# Tuning a minibinder against a Burkholderiaceae response regulatory domain

The starting design was a 92-residue minibinder with four helices, modelled against a response regulatory domain-containing protein from Burkholderiaceae. It lay across a helical face of the target and a neighbouring loop.

Target sequence, which may be one domain of the protein: MDVLVVEDNDVVADSLAFLLDCYGHRTTLVEDGESALSLLGCRAFELVLLDENLPGIKGSAVARSIVNTPFADRPFIVSMTGDSDDGGLTRLFDVCLQKPFSLEALLQVIEDAQGCGDASTLLAA

Starting binder: GPVSEEERREFLAQLKENAWPLDGEGYDPGDPEDRERAEREKREAEESTPEERRRFRELKARLSQEEKREVLEEMARDFRRAARERRRARAA

Folding the sequences together gives this model.
Amino acid sequence: MDVLVVEDNDVVADSLAFLLDCYGHRTTLVEDGESALSLLGCRAFELVLLDENLPGIKGSAVARSIVNTPFADRPFIVSMTGDSDDGGLTRLFDVCLQKPFSLEALLQVIEDAQGCGDASTLLAA
Amino acid sequence: GPVSEEERREFLAQLKENAWPLDGEGYDPGDPEDRERAEREKREAEESTPEERRRFRELKARLSQEEKREVLEEMARDFRRAARERRRARAA
Repeated sequence: MDVLVVEDNDVVADSLAFLLDCYGHRTTLVEDGESALSLLGCRAFELVLLDENLPGIKGSAVARSIVNTPFADRPFIVSMTGDSDDGGLTRLFDVCLQKPFSLEALLQVIEDAQGCGDASTLLAA
Repeated sequence: GPVSEEERREFLAQLKENAWPLDGEGYDPGDPEDRERAEREKREAEESTPEERRRFRELKARLSQEEKREVLEEMARDFRRAARERRRARAA
């Protein structure tokens, strides 16, 4: 799966990329919302992991831009947040992960992203 | 080239420090001690040096896919063990 990780902390981003690579995913790292929007304009991603507290353009603004793109298959959108208050922004995200989260929680989110557009696999089981 | 056992342990230790968002086993956002720990770990990850980051990437590039998975699973087990130990210390 092609995954975009938007995280301003290089160390955290590298660690997330390591995890995703271990499970066979192709990961692209950007450190801000502007870079994320630029890549989303020219490349397809199946999953976007967004840190909510980005410098400059916030994760919610990136998510809003994705949702407002009606002609492309939109990626599954995950917020990584330190906030326990959802602030009413959860409608822009398919899932919100509160940091810190477990490896199992992230793997479940990845499974949800893979199954979002493939209900026929569930019927065949 | 192949990664020695000593280098593998170095990588695991660095990964655990860098991967603070994944250290959420048993995390209770209502517990002040859990919040303080997460905040401290976040700060420590932000303070890593460029030299430490280069070393991490060098070691990562030398690991096979199987070794990467093994290290990741070991990290997850270590996080679960630490969470159980914190619960026990709190109950004591």

On the helical face, the binder's Phe11, Leu15, Lys60, Lys68 and Leu72 surrounded target Phe18, while binder Leu22 reached target Leu19 and Phe101. Along the loop, binder Pro21 and Gly24 made backbone hydrogen bonds with target Phe101, and binder Trp20, Tyr27 and Ala38 gathered around target Pro100. The binder's Arg53, Arg57 and Arg80 formed salt bridges to the target's Asp10, Asp14 and Glu104, respectively.

All structures and binding effects here are model predictions, not experimental findings. Each mutant was built on and compared with the current lead, meaning the best design up to that point.

## Gly24Ala

Gly24Ala was predicted to impair binding. In the binder loop after helix 1, alanine touched target Pro100, Phe101 and Ser102 but lost glycine's backbone hydrogen bond to Phe101. Binder Pro21 and Pro29 also let go of target Lys99 and Gln98, respectively. Glycine fits spaces and backbone angles that other residues cannot, so even a methyl group may have disturbed this loop.

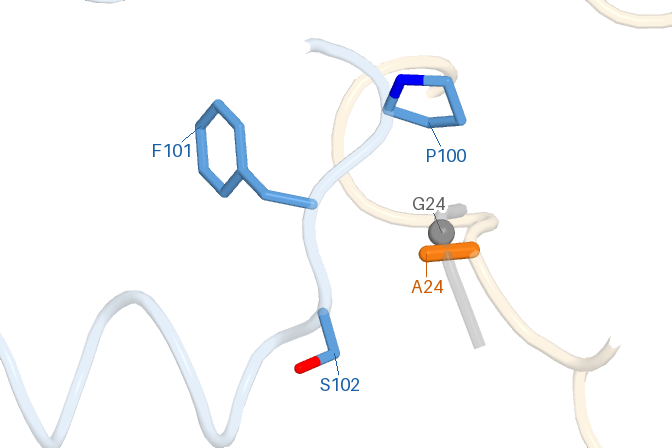
Gly24Ala beside target Pro100, Phe101 and Ser102, with the old side chain in gray, the new one in orange and target residues in blue. Dashes in these pictures mark polar contacts in a single prediction; the text goes by what most predictions agree on, which may be fewer bonds.

## Arg69Gly

Predicted binding was essentially unchanged by Arg69Gly, and the change was not kept. This helix 4 position only grazed target Cys22 with either residue, so the arginine apparently contributed little. Binder Leu72 lost its contact with target Phe18 at no evident cost.

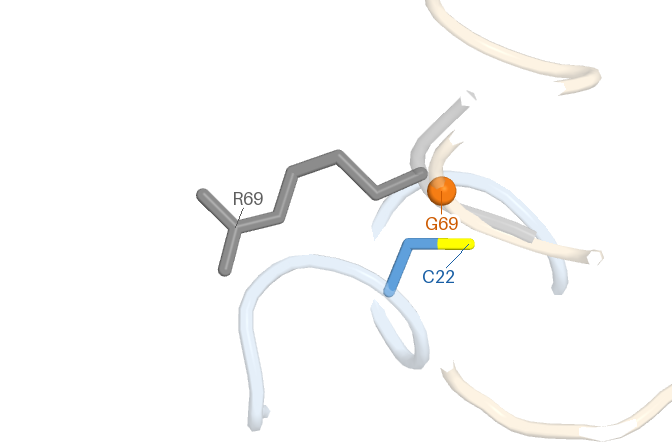
Arg69Gly shown with target Cys22.

## Asn18Val+Tyr27Arg

Together, Asn18Val+Tyr27Arg were predicted to impair binding severely. Binder position 18 in helix 1 still met target Val11, and loop position 27 still met target Pro100, so the contacts alone did not explain the drop. Valine lacks asparagine's polar amide, and arginine replaces an aromatic ring with a flexible, charged chain. Either could have mattered.

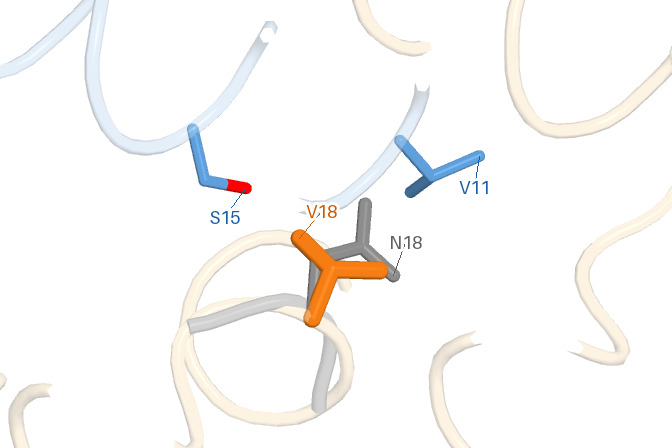
Asn18Val shown with target Val11 and Ser15.

## Ala19Ile

Ala19Ile made no appreciable difference to predicted binding. The helix 1 alanine had hardly reached target Ser15, whereas isoleucine rested against target Ser15 and Leu19, and binder Leu22 gained a contact with target Leu103. There was evidently room for a larger hydrophobic group, but filling it brought no advantage, and alanine stayed.

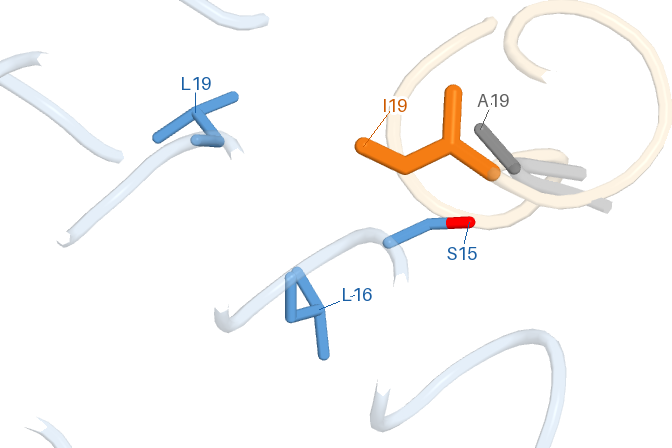
Ala19Ile alongside target Ser15, Leu16 and Leu19.

## Glu46Ser

With Glu46Ser, binding was predicted to stay about the same. Both side chains merely brushed target Asn9 from helix 2, suggesting that neither length nor charge mattered much at this edge of the interface. The starting design remained the current lead.

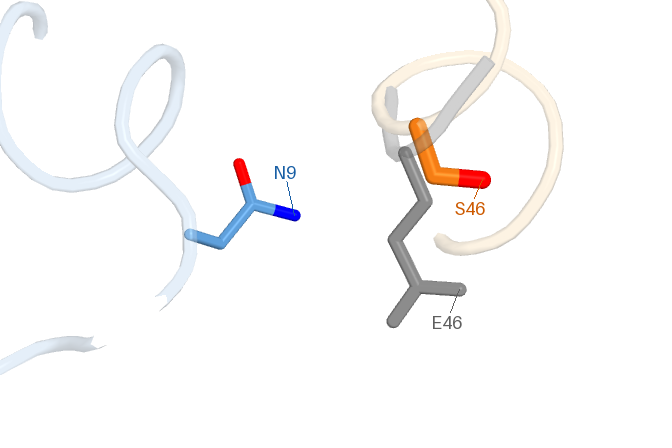
Glu46Ser near target Asn9.

## Tyr27Leu

Tyr27Leu was predicted to impair binding sharply. Leucine still touched target Pro100, but nearby binder Pro29 came away from target Gln98. Aromatic rings often stack well against proline, and a branched aliphatic side chain may have been a poor substitute for that flat face. The tyrosine may also have helped to shape the binder's own loop.

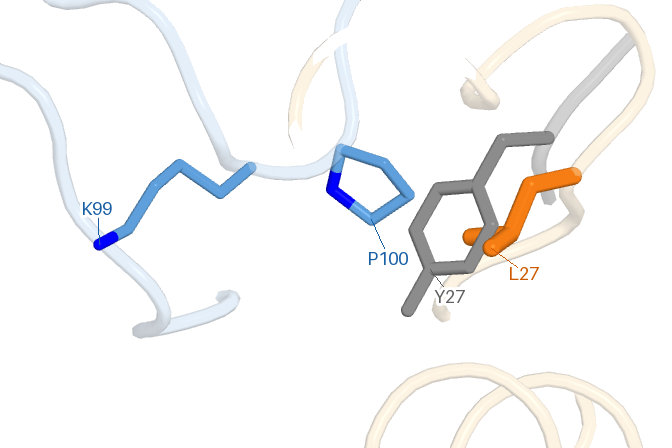
Tyr27Leu beside target Lys99 and Pro100.

## Leu72Trp

The Leu72Trp change was predicted to impair binding. From helix 4, leucine had fitted against target Phe18, Leu19, Cys22 and Tyr23. Tryptophan kept Leu19 and Tyr23 but traded the others for target Leu103 and Leu107. Since both side chains are hydrophobic, shape was the likelier issue, with the broad indole suiting this patch less well than compact leucine.

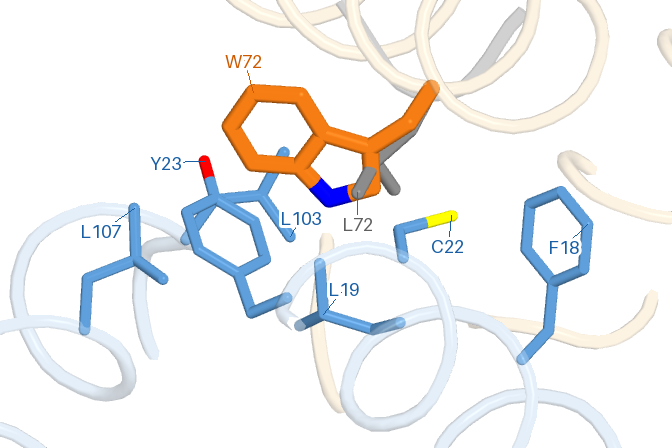
Leu72Trp among target Phe18, Leu19, Cys22, Tyr23, Leu103 and Leu107.

## Gly24Phe+Lys68Asn

For Gly24Phe+Lys68Asn, the prediction was greatly impaired binding. The binder shifted on the target, and its Phe24 only skimmed target Leu19, while the backbone hydrogen bond to target Phe101 passed from position 24 to binder Asp23. In helix 4, Asn68 lost lysine's contacts with target Phe18 and Cys22, and binder Leu72 left target Leu19 and Tyr23. Both parts of the interface were disturbed, though each change's share was unclear.

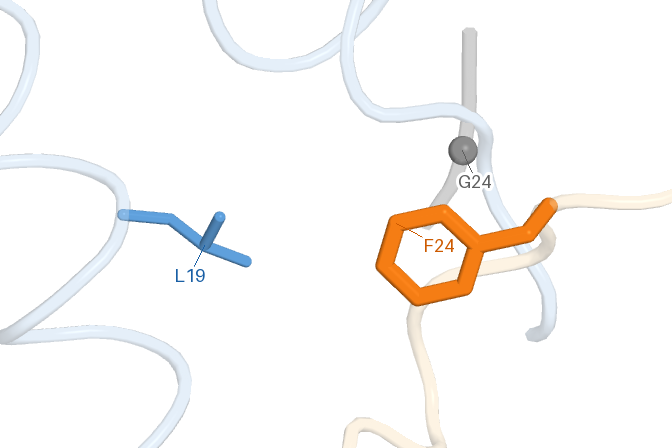
Gly24Phe near target Leu19, with the old binder laid onto the new pose.

## Leu15Asp

Leu15Asp was expected to impair binding. The helix 1 leucine had lain against target Phe18, which aspartate scarcely reached, and binder Leu72 lost that ring too. New contacts from binder Asn18 and Leu22 to target Ser15, and from Leu22 to target Leu103, did not compensate. A short carboxylate that prefers water was probably a poor cover for an aromatic surface.

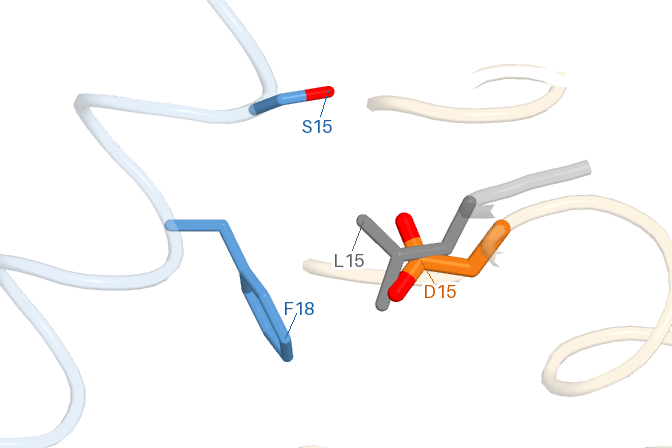
Leu15Asp beside target Ser15 and Phe18.

## Gly24Glu+Lys68Phe

Gly24Glu+Lys68Phe was predicted to impair binding drastically. In the current lead, Gly24 bonded to the backbone of target Phe101, and Lys68 lay along target Phe18 and Cys22. The mutant could not be placed reliably, so there were no new contacts to compare. Losing the glycine was a plausible cause, given Gly24Ala, but the bulky phenylalanine could also have contributed.

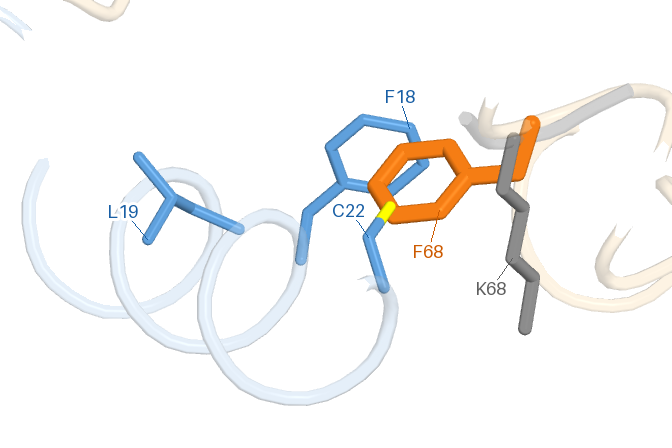
Lys68Phe with target Phe18, Leu19 and Cys22, the mutant laid onto the earlier design's pose.

## Leu22Tyr+Lys68Phe

Predicted binding was heavily impaired by Leu22Tyr+Lys68Phe. No trustworthy bound arrangement emerged. Binder Leu22 had sat against target Leu19 and Phe101, where a larger ring with a polar hydroxyl might not have fitted. However, Lys68Phe was shared with the previous mutant, so the loss could not be pinned on the tyrosine.

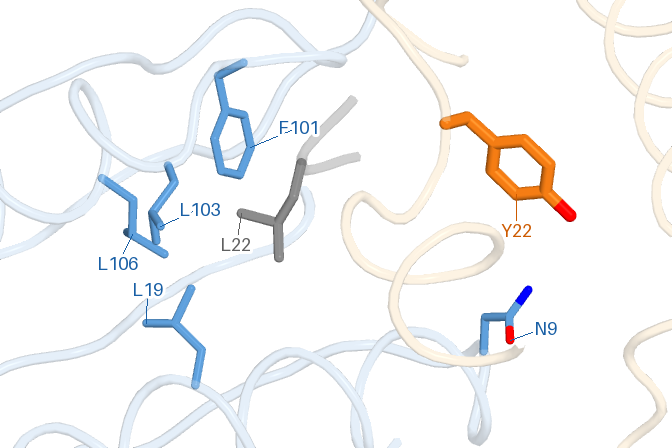
Leu22Tyr with target Asn9, Leu19, Phe101, Leu103 and Leu106, the mutant laid onto the earlier design's pose.

## Lys68Ala

Lys68Ala left predicted binding roughly where it was and was not adopted. Alanine kept the contact with target Phe18 and gave up target Cys22. The lysine's charge and reach therefore seemed dispensable, although tolerance of a small residue did not establish that asparagine or phenylalanine was harmless.

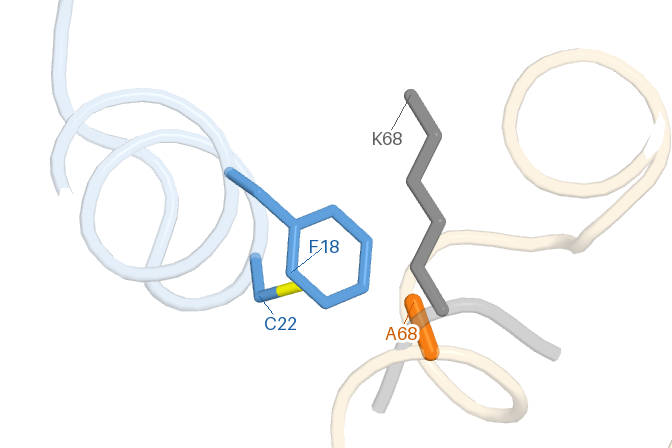
Lys68Ala beside target Phe18 and Cys22.

## Gly24Arg

On its own, Gly24Arg was predicted to impair binding. Arginine found no lasting partner, and binder Asp23 took over the backbone hydrogen bond to target Phe101 while also touching target Pro100. Binder Pro29 and Leu72 lost target Gln98 and Phe18, respectively. The loop appeared to accommodate a side chain by slipping into a less favorable arrangement.

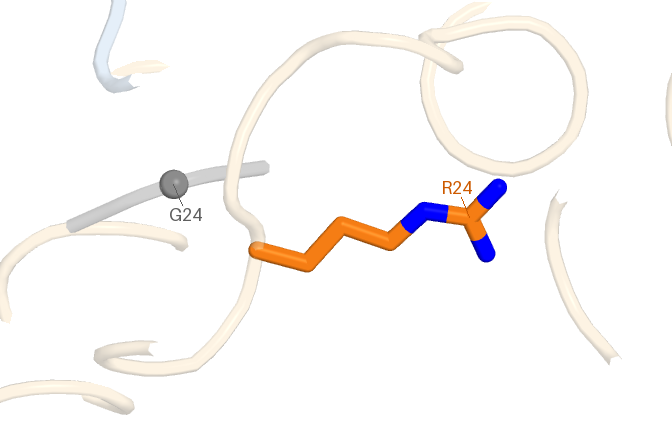
Gly24Arg with the old binder laid onto the new pose and no target residue close enough to draw.

## Tyr27Val+Phe56Asn

Tyr27Val+Phe56Asn was predicted to impair binding strongly. Valine still met target Pro100, but binder Pro29 lost target Gln98, as it had with Tyr27Leu. In helix 3, Asn56 gave up phenylalanine's faint contacts with target Asp14 and Ser15. Binder Arg53 also left target Val11, and binder Arg57 lost its salt bridge to target Asp14. This was consistent with a need for the ring at position 27, without excluding a cost at position 56.

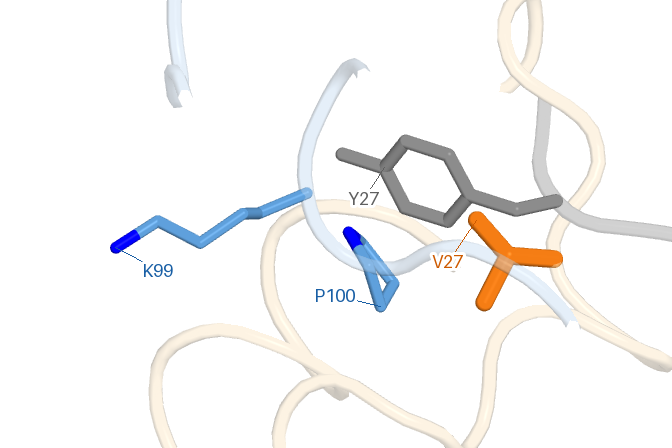
Tyr27Val beside target Lys99 and Pro100.

## Lys60Met+Gln65Glu

Lys60Met+Gln65Glu was predicted to improve binding, and this mutant became the current lead. In helix 3, methionine kept lysine's contact with target Phe18 and added target Asp14. In helix 4, glutamate lost glutamine's hydrogen bond to the backbone of target Asp21, and Leu72 came off target Phe18. An uncharged, flexible side chain beside that aromatic ring was a reasonable explanation for the gain, but neither change was tested alone.

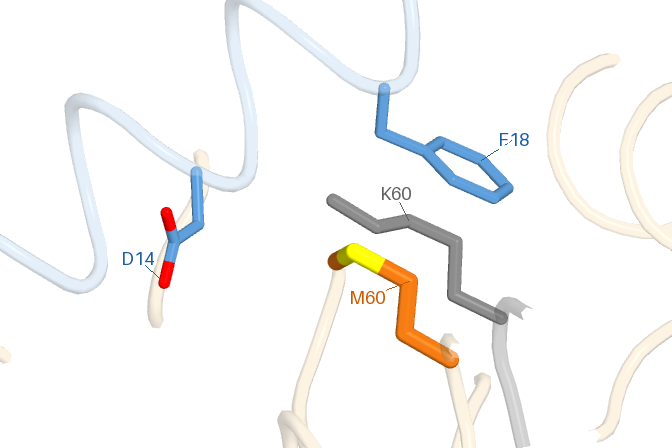
Lys60Met beside target Asp14 and Phe18.

## Gly24Thr+Arg57Tyr

Against the new lead, Gly24Thr+Arg57Tyr was predicted to impair binding. Threonine lost the backbone hydrogen bond to target Phe101. Binder Arg57, in helix 3, had been forming salt bridges with target Asp10 and Asp14, whereas tyrosine touched and hydrogen bonded to Asp14 alone. Binder residues 21 to 23 gained contacts, but Pro29 lost target Gln98 and Met60 lost target Asp14. The altered loop, the missing positive charge or both could have been responsible.

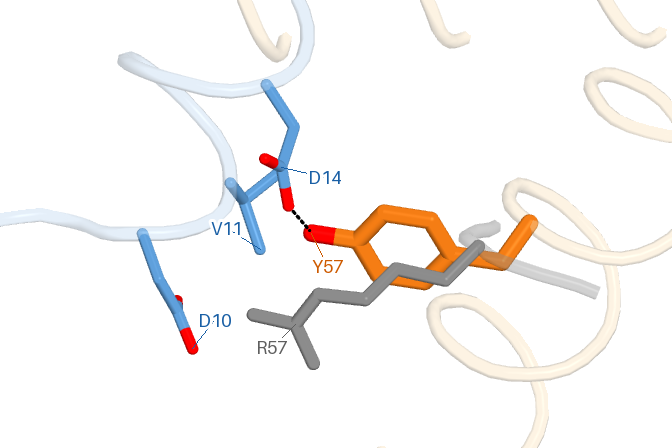
Arg57Tyr with target Asp10, Val11 and Asp14.

## Glu17Val

Glu17Val was predicted to improve binding and joined Lys60Met+Gln65Glu in the current lead. Neither residue at this helix 1 position made a persistent contact with the target, so the contacts offered no explanation. Removing a negative charge might have eased long-range repulsion from the acidic target, but that was only a possibility.

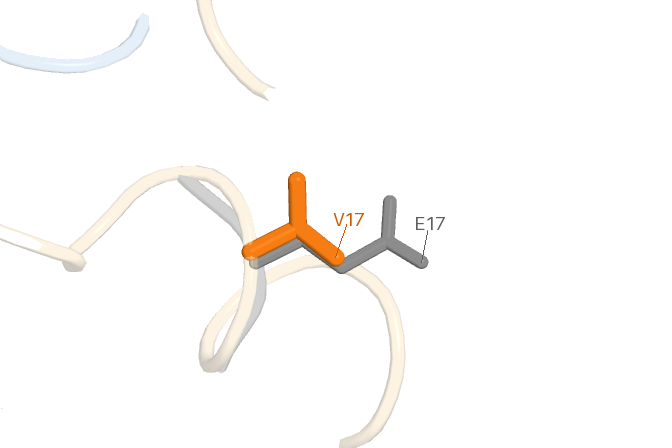
Glu17Val, with no target residue near enough to be drawn.

## Arg53Ala

Predicted binding improved with Arg53Ala, which was also carried forward. The helix 3 arginine had formed a salt bridge with target Asp10 and leaned on target Val11, both of which alanine only grazed. Binder Arg57 lost its own bridge to Asp10, and binder Leu63 left target Phe18.

In exchange, binder Asn18 gained a backbone hydrogen bond to target Ser15, while binder Ser48 and Phe56 settled against target Val11 and Asp14, respectively. Removing the long side chain may have let its neighbours sit closer. Exposed salt bridges often contribute little because both charges are already well solvated.

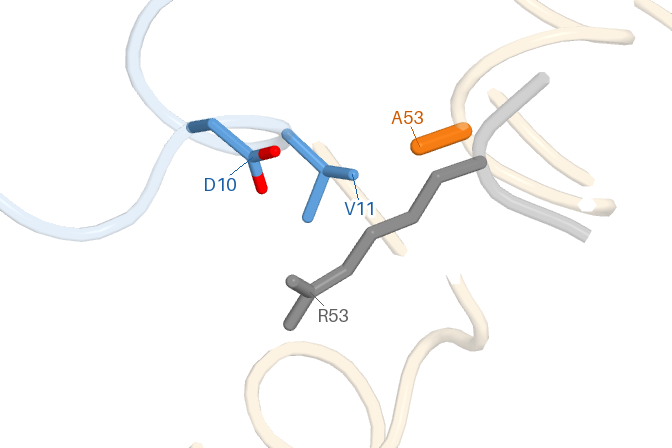
Arg53Ala near target Asp10 and Val11.

## Leu22Arg

Leu22Arg was predicted to impair binding severely, so leucine stayed. In the current lead, this helix 1 residue nestled among target Leu19, Phe101 and Leu106. The mutant gave no dependable placement on the target, probably because a long, charged side chain was costly to bury in that hydrophobic pocket.

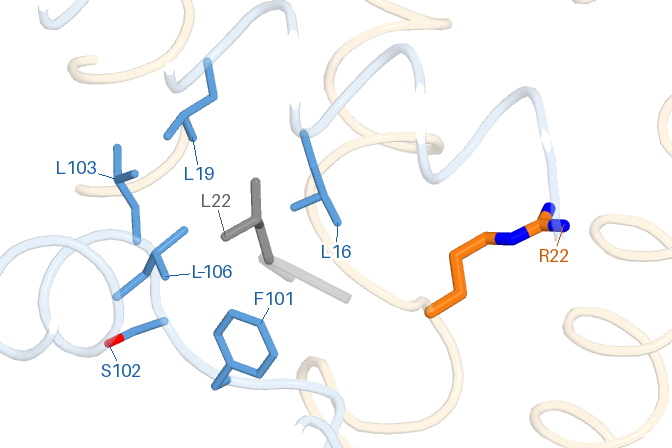
Leu22Arg with target Leu16, Leu19, Phe101, Ser102, Leu103 and Leu106, the mutant laid onto the earlier design's pose.

## The final design: Glu17Val+Arg53Ala+Lys60Met+Gln65Glu

The best design overall carried Glu17Val+Arg53Ala+Lys60Met+Gln65Glu. Together these were predicted to improve binding greatly over the start, and the interface was modelled with confidence.

Final binder: GPVSEEERREFLAQLKVNAWPLDGEGYDPGDPEDRERAEREKREAEESTPEEARRFRELMARLSEEEKREVLEEMARDFRRAARERRRARAA

In this complex, binder Leu72 again touched target Phe18. Binder Lys68 formed a salt bridge with target Asp21, although binder Glu65 placed a like charge near the same aspartate.

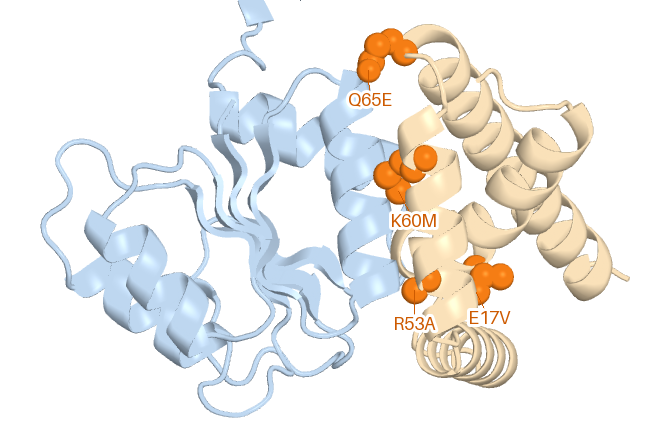
The whole final complex, with the target in pale blue, the binder in pale orange and the side chains that differ from the start as orange spheres.

## What this target wants from a binder

Along the target's Pro100 and Phe101, the predictions favored close backbone pairing through binder Pro21 and Gly24, with Trp20 and Tyr27 against the target's proline. Every mutant that replaced Gly24 or Tyr27 fared worse, and single changes supported both preferences: no side chain at 24, and tyrosine's ring rather than an aliphatic group at 27. Trp20 and Pro21 were never varied, so their roles rested on the modelled contacts alone.

On the hydrophobic surface around target Phe18 and Leu19, the predictions favored leucine at binder positions 15, 22 and 72. They argued against aspartate at 15, tryptophan's bulk at 72 and especially arginine at 22. Methionine at 60 was favored in combination with glutamate at 65. Position 68 tolerated alanine, while asparagine and phenylalanine there appeared only in strongly disfavored pairs.

Toward the edges, the predictions favored a small alanine at binder position 53 over a salt-bridging arginine, and valine over glutamate at 17. Binder Arg57 remained paired with target Asp14, and the changes tried at binder positions 19, 46 and 69 made little difference. Added bulk and extra contacts did not reliably improve predicted binding, and the favored designs all kept the loop pairing and the central leucines intact.